Client: My target is an XRE family transcriptional regulator from Pseudonocardiaceae, with this sequence: MTAIEGAADLANRIRPVVQVLGGKFMTSPELAAVEAEVGLPPRSLYVRGRSAVLGDVPPKVAAELFGIFPHWLFEFVLPPATAALDASAAVRAYAESSARWSRVSLSAVPEPGRLAELVFRVVDAADASGLALFAGWKNAERPAGDVERLGFALMVFRELRGGLHFAALRALGLSVPEAVIADPEGGRERLLRTAWPEDAADELVASAERKPDLRERWHRAEALTDDRIGELLTSALSGPEQAEFARRLAELSEFAQV

The starting minibinder is: MKLLLIAENEKGEIVSYYKGKKVKPKKVKKELKKASIEKLLAKASIENLRIAMSLLFDGWSVYLIDEEKEEVAKLPNFMNKKLFE

Predicted complex (target, then binder):
Amino acid sequence: MTAIEGAADLANRIRPVVQVLGGKFMTSPELAAVEAEVGLPPRSLYVRGRSAVLGDVPPKVAAELFGIFPHWLFEFVLPPATAALDASAAVRAYAESSARWSRVSLSAVPEPGRLAELVFRVVDAADASGLALFAGWKNAERPAGDVERLGFALMVFRELRGGLHFAALRALGLSVPEAVIADPEGGRERLLRTAWPEDAADELVASAERKPDLRERWHRAEALTDDRIGELLTSALSGPEQAEFARRLAELSEFAQV
Amino acid sequence: MKLLLIAENEKGEIVSYYKGKKVKPKKVKKELKKASIEKLLAKASIENLRIAMSLLFDGWSVYLIDEEKEEVAKLPNFMNKKLFE
């Protein structure tokens, strides 16, 4: 144990890089440009594109798959977005957004194809049962270029971690909003930034603060998520490959233009 | 069913839409009973939703109104670039 960084510790150490760089394109000028080009209403490509890998998902279902946003947002955004752009075109638009962002943001990364390969080995080894968005993106067409493949791989890995995190929350008896509230970097402000009405956010905070052991459960859910990712790293990559994976991921902030 | 869309910007300018068409500007009446956002969204046409999205993106405060039941819902402002983080 002392001679090898624990796989769960590795999963924890790389989490910030994966979370940030796997999702940065979602709020990017590149995504906004593709959105306008394909005729989607403003701010709708994230919701339509991300969910479209599962087809025309009903708004109530999409809200529960995304987890961190209120139901009204999907009832608001998905009907016009679905009318404007069919599911396969939305998947292609979302992937094109990732590709454009990757070319702008990741082109200075050394050997991006190699890092993408390592990330995809972990993704391909992962059981996607019950992880609907991950299952969809794991099996979506992957881009051909090395830089574009890296950005896409990070996005899919973020879907994997997100799915495993939701499973861990459920196992620990936490809802997704409760996890947002328990997170030291979260809270009421985070709910408001994800479109929760103020009165709904206040009620969620009050309810969560009455929950026994809120912070302890949250920490246990984080640890369980790290355990599950760590097991995948160990099964999918050799010891030298795990070290290479960790090094290349840690170096991304030095070379990425974010 | 008559769903009225009212929007107001920071300068106090008001626009109003009914069935996707611009109508005479109307103030949000103080007598209206608050209703759930989802309830009123279920009554909105796709064109109403497109207009509301565009107004929210431009920073307007947006209200959905059922004039027959005298109900109102204010949409939360989600124009912040942080919404999808």

How does it sit?

Consultant: All structures and binding effects here are predicted from computer models, not measured. The binder's first helix lays I37, E38 and L41 against target W72. Its second surrounds target F76 with L49, A52, M53 and L56, while I46, R50 and F57 meet nearby target prolines. The closing loop, from L75 onward, reaches target W72, F69 and A195, and binder K34 forms a salt bridge with target D199.

Client: If L49→F and M53→L were made, would binding suffer?

Consultant: Yes, predicted binding would suffer badly. Both original residues rest on target F76 and P80 from the second helix. The mutant has no reliable placement, so its contacts cannot show which mutation is responsible. The start remains the working design.

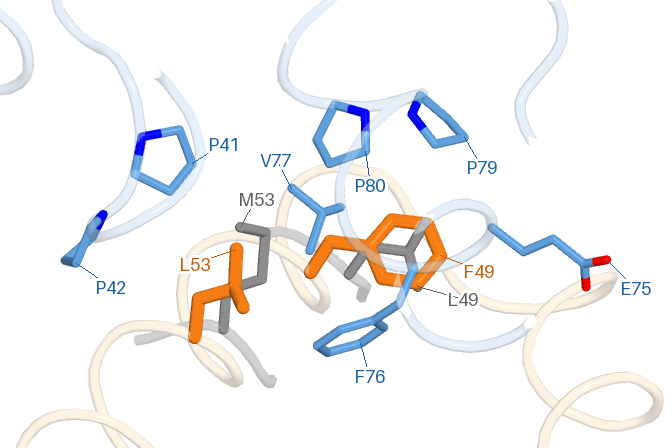
Binder L49→F and M53→L near target P41, F76 and P80, with old side chains gray, new ones orange and target residues blue. These views use one predicted model apiece and draw its polar contacts as dashes; the text follows the consensus of the predictions, so the two can differ.

Client: Do I37→M and F84→Y weaken the interaction?

Consultant: Yes, they weaken the modelled interaction. M37 keeps isoleucine's contacts with target W72 and P197. In the loop, Y84 retains target Y46, V47 and F69 and adds a hydrogen bond to the R43 backbone. These contacts don't explain the decline.

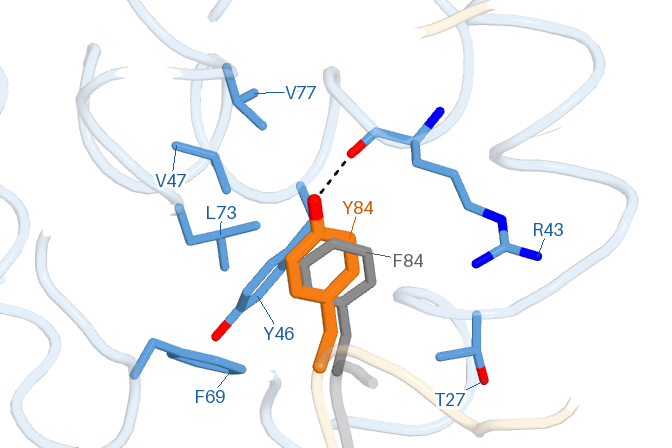
Binder F84→Y beside target R43, Y46, V47 and F69.

Client: Is the mutant with L49→F, S54→E, F78→Y and F84→W a tighter or looser binder?

Consultant: Tighter, by prediction, and it becomes the working design. In the second helix, F49 keeps target F76 and P80, and E54 reaches P42 where serine had no steady partner. In the loop, Y78 adds target F76, and W84 trades V47 for T27. Larger side chains may cover this mostly nonpolar surface better, though no single mutation can take the credit.

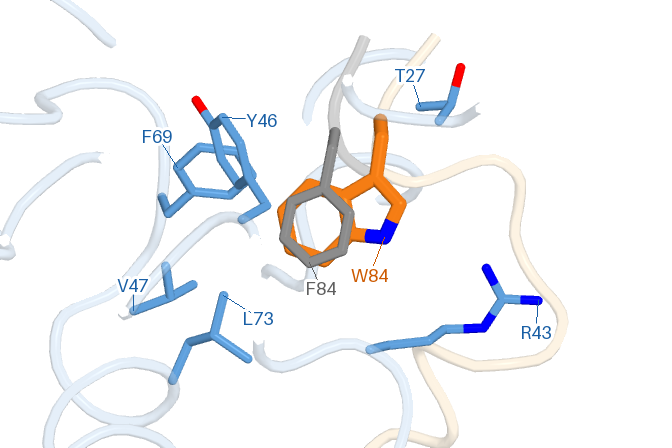
Binder F84→W beside target T27, Y46 and F69.

Client: Would binding suffer with L83→K and W84→Y?

Consultant: Yes, the computed loss is large. Binder L83 lies against target F69, R193, T194 and A195, whereas lysine only grazes R193, whose like charge may repel it. Y84 meets target R43 but gives up tryptophan's contacts with T27, Y46 and F69.

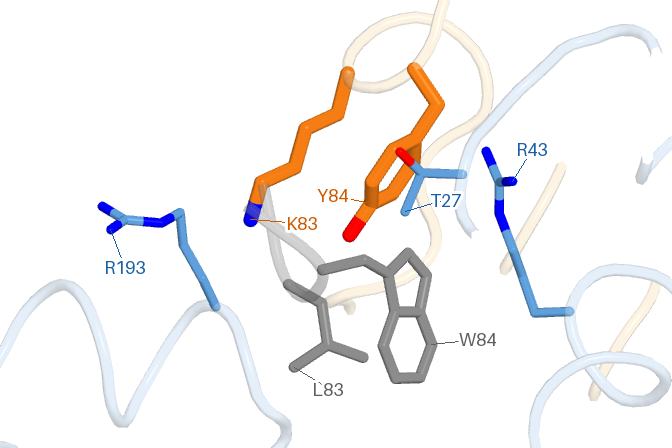
Binder L83→K and W84→Y near target T27, R43 and R193, with the old binder laid onto the new pose.

Client: Do L41→W, I46→M, R50→M and E85→L weaken the interaction?

Consultant: Yes, severely in the model, which finds no dependable pose. In the working design, L41 touches target W72, E75 and F76, I46 meets P79 and P80, R50 hydrogen-bonds to the G39 backbone, and E85 is peripheral. Crowding by tryptophan or losing that bond could be responsible.

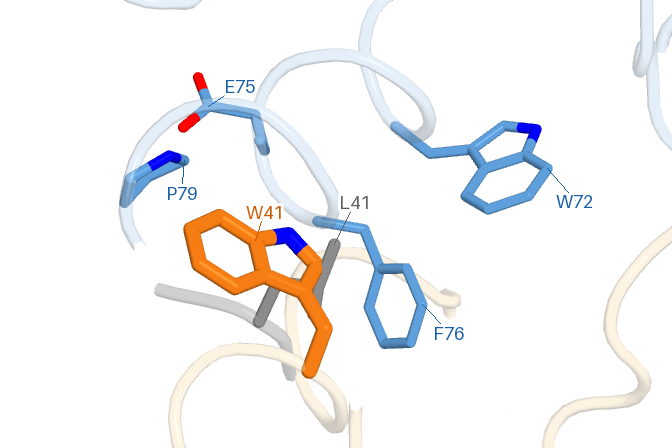
Binder L41→W beside target W72, E75 and F76.

Client: With K34→R, E38→F, F49→M and M79→F, is binding tighter or looser?

Consultant: Much looser, as predicted. R34 loses the salt bridge to target D199, and F38 cannot make glutamate's hydrogen bond to the W72 backbone. M49 still meets target F76, and F79 spreads onto L73, F76 and V77, so the added packing apparently fails to offset the losses.

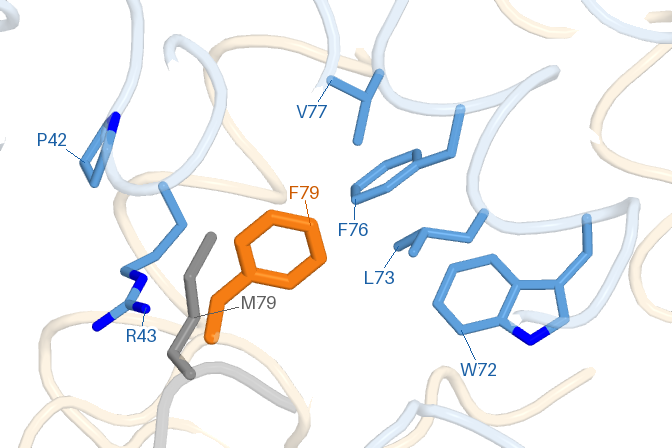
Binder M79→F among target R43, L73, F76 and V77.

Client: If E54→S, L56→V, F57→I and E85→Q were made, would binding suffer?

Consultant: Yes, it is expected to suffer greatly. Binder E54 and F57 cover target P42, L56 touches F76, and E85 contributes little contact. No convincing pose emerges afterward. Valine and isoleucine branch close to the backbone, which may cost the second helix both reach and stability.

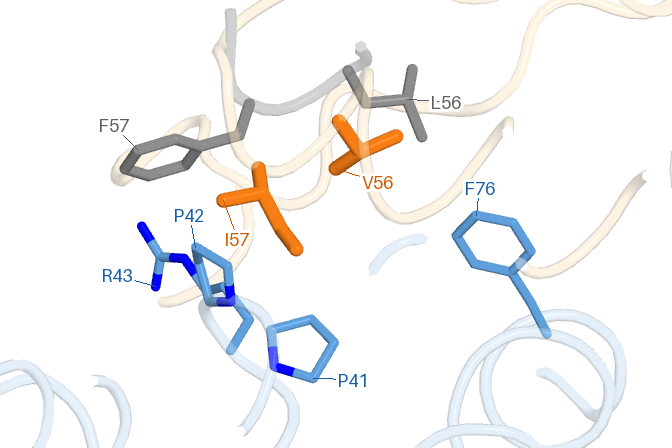
Binder L56→V and F57→I near target P42, R43 and F76.

Client: Do I46→F and L56→E weaken the interaction?

Consultant: Yes, the predicted interaction weakens sharply. E56 leaves target F76 for a salt bridge with R43, and F46 exchanges target P79 for P41. The binder shifts, and its E38 loses the hydrogen bond to target W72. The new charge pair seems a poor trade for the original fit.

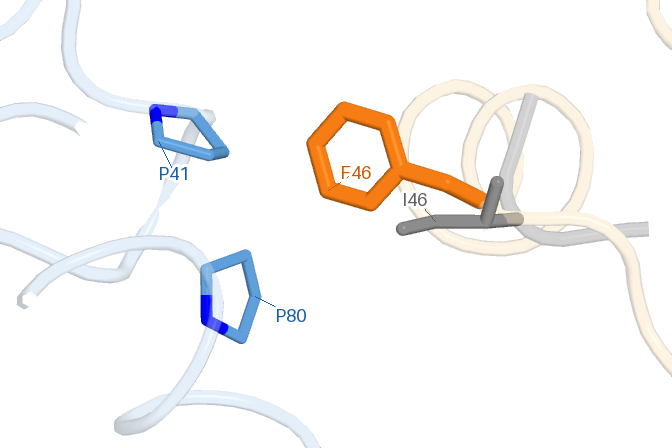
Binder I46→F near target P41 and P80, with the old binder laid onto the new pose.

Client: Is the mutant with E54→M and L75→F tighter or looser than the working design?

Consultant: Far looser in the calculation. Binder E54 rests on target P42, and loop residue L75 on F76. A ring at binder position 75 might crowd that spot, but the mutant's placement is too uncertain to tell.

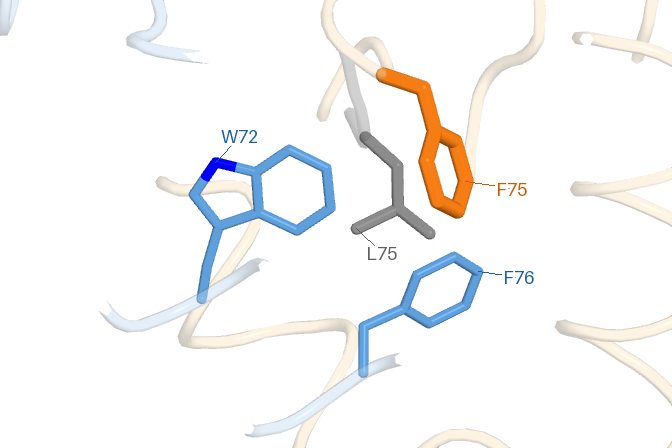
Binder L75→F beside target W72 and F76.

Client: Would binding suffer with E54→K and P76→S?

Consultant: Yes, modelled binding falls steeply, leaving no trustworthy pose. Binder P76 sits against target W72 and P197, and serine offers less nonpolar surface and less rigidity. Lysine also reverses the charge beside target P42. Either could matter.

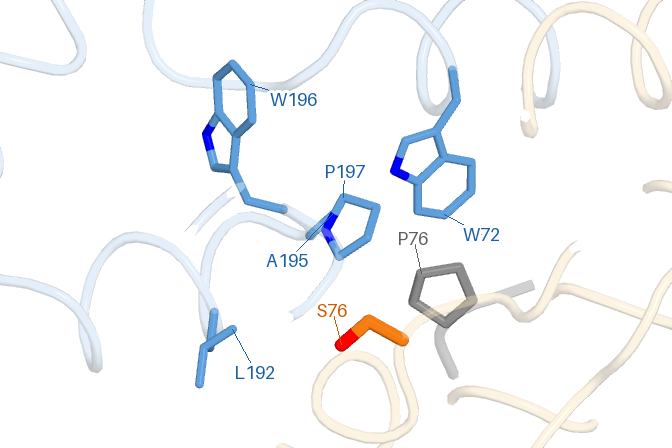
Binder P76→S near target W72, A195 and P197.

Client: Do I37→D, R50→E, L75→K and K82→E weaken the interaction?

Consultant: Yes, drastically by prediction, and the complex has no clear arrangement. Binder I37 and L75 cover target W72 and F76 respectively, where charges are probably costly to bury. Glutamate also cannot replace R50 as a hydrogen-bond donor to target G39. Binder K82 only brushes R193 to begin with.

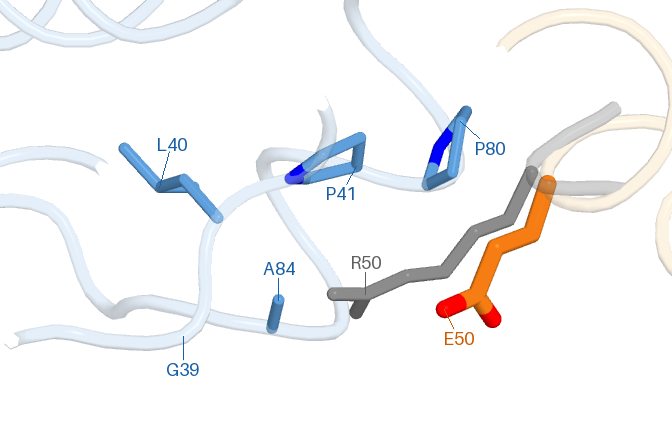
Binder R50→E near target G39 and P41, with the mutant laid onto the earlier design's pose.

Client: Do I46→L and L83→K give a tighter or looser binder?

Consultant: A much looser one, the model says. L46 keeps target P80 but drops P79, and K83 holds none of leucine's partners around target A195. Binder E38 also loses its hydrogen bond to target W72, suggesting that the disturbance spreads.

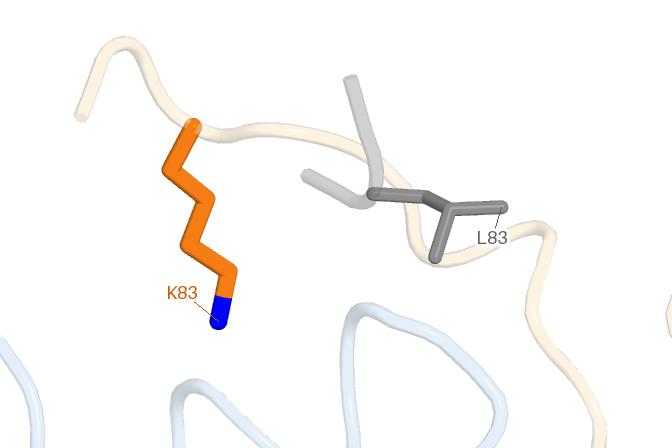
Binder L83→K, with the old binder laid onto the new pose and no target residue near enough to draw.

Client: If F57→Y, Y78→D, M79→K and L83→R were made, would binding suffer?

Consultant: Yes, predicted binding would suffer heavily. Y57 still meets target P42, but D78 abandons W72, L73, F76 and A195, and K79 loses the backbone hydrogen bond to R43. R83 puts a positive charge beside target R193. This loop seems to need its nonpolar surface.

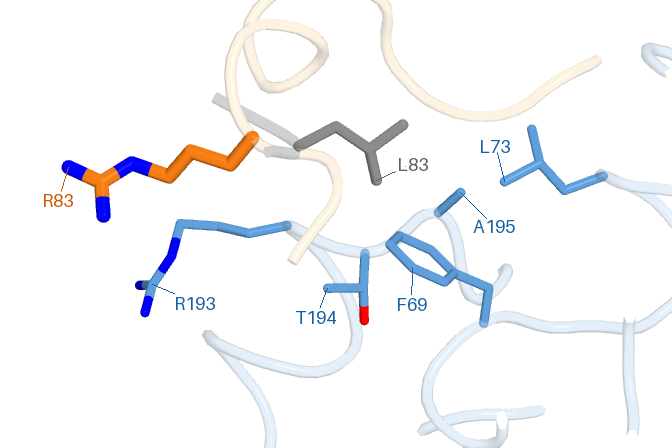
Binder L83→R near target F69, R193 and A195.

Client: Do R50→K, A52→I, F57→M and E85→K weaken the interaction?

Consultant: Yes, the computed interaction is far weaker, with no credible pose. Binder A52 faces target F76, where isoleucine may be too bulky. However, R50's bond to target G39, F57's contact with P42 and E85's light touch on R190 are also at stake.

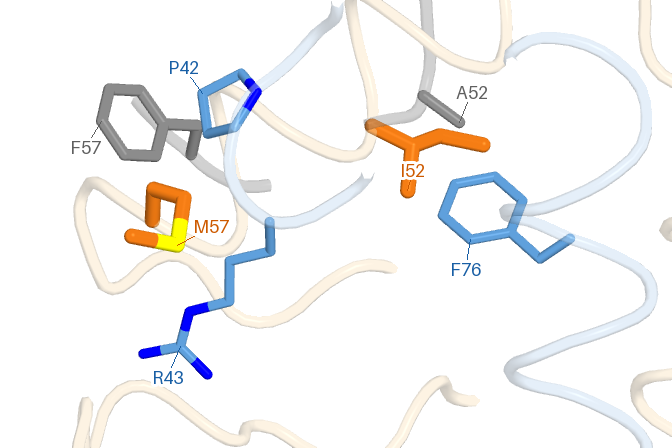
Binder A52→I and F57→M near target P42, R43 and F76.

Client: With A52→G and L56→M, is the binder tighter or looser?

Consultant: Tighter, by prediction, so both join the working design. G52 nearly withdraws from target F76, while M56 keeps leucine's contact with it. Binder M79 gains that ring too, and Y78 leaves target W72 and F76 for F69. A smaller residue near a flexible one may let the ring settle better, but their effects aren't separated.

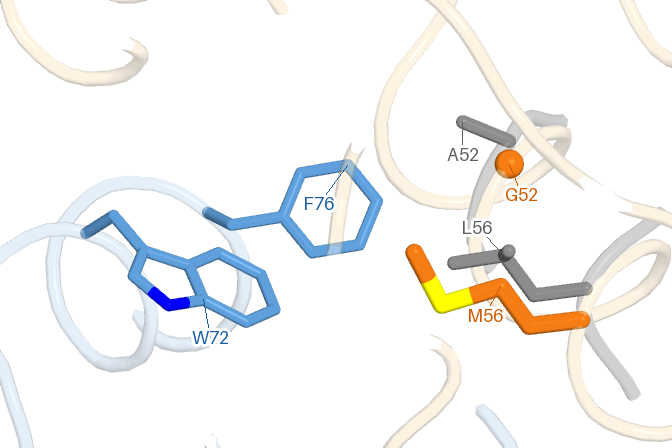
Binder A52→G and L56→M beside target W72 and F76.

Client: Would binding suffer with M53→L and L83→K?

Consultant: Yes, it is expected to suffer. Binder M53 spans target P41, S44, F76 and V77. Leucine loses S44, and binder M56 and M79 both come off F76. Binder position 83 now has no steady contact as either residue, which points tentatively to M53→L.

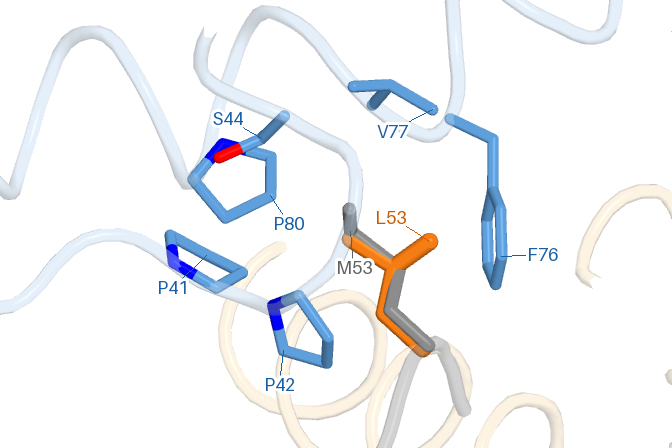
Binder M53→L among target P41, S44, F76 and V77.

Client: Do L41→V, I46→L, F57→L and Y78→I weaken the interaction?

Consultant: Yes, the predicted weakening is large. V41 loses target W72, and L57 no longer reaches P42 or R43. I78 gives up target F69 and A195, though it gains W72 and a backbone hydrogen bond to R43, while L46 adds P80. The smaller side chains probably cover the surface less well.

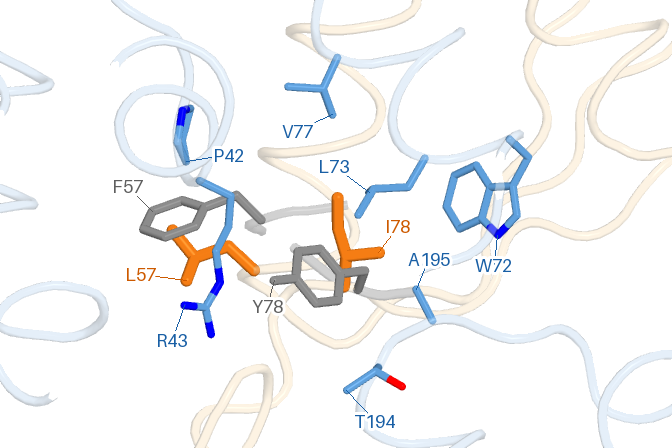
Binder F57→L and Y78→I near target P42, R43, W72 and L73.

Client: Which design comes out best overall?

Consultant: The one carrying L49→F, A52→G, S54→E, L56→M, F78→Y and F84→W. It is predicted to bind far better than the start, with a confidently modelled interface. Its sequence is: MKLLLIAENEKGEIVSYYKGKKVKPKKVKKELKKASIEKLLAKASIENFRIGMELMFDGWSVYLIDEEKEEVAKLPNYMNKKLWE

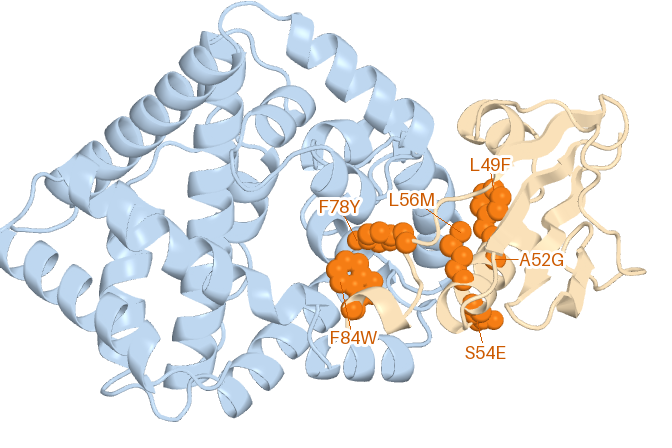
The final complex, with the target pale blue, the binder pale orange and side chains that differ from the start as orange spheres.

Client: So what does this target want from a binder?

Consultant: The predictions favor nonpolar cover for target W72 and F76. Binder I37, L41, L75 and P76 surround the first, while F49, M53, M56 and M79 gather on the second, with a tiny residue at 52. They also favor aromatics at binder positions 57, 78 and 84, meeting target P42, F69 and T27 respectively, and glutamate at 54 beside P42. The polar links to keep run from binder K34 to target D199, and from E38 and R50 to the backbones of target W72 and G39.

They disfavor charges at the binder's packing positions 37, 56, 75 and 78, positive charge at 83, leucine at 53 and losing the ring at 57. These mutations always come with others, so each preference is an inference from combinations.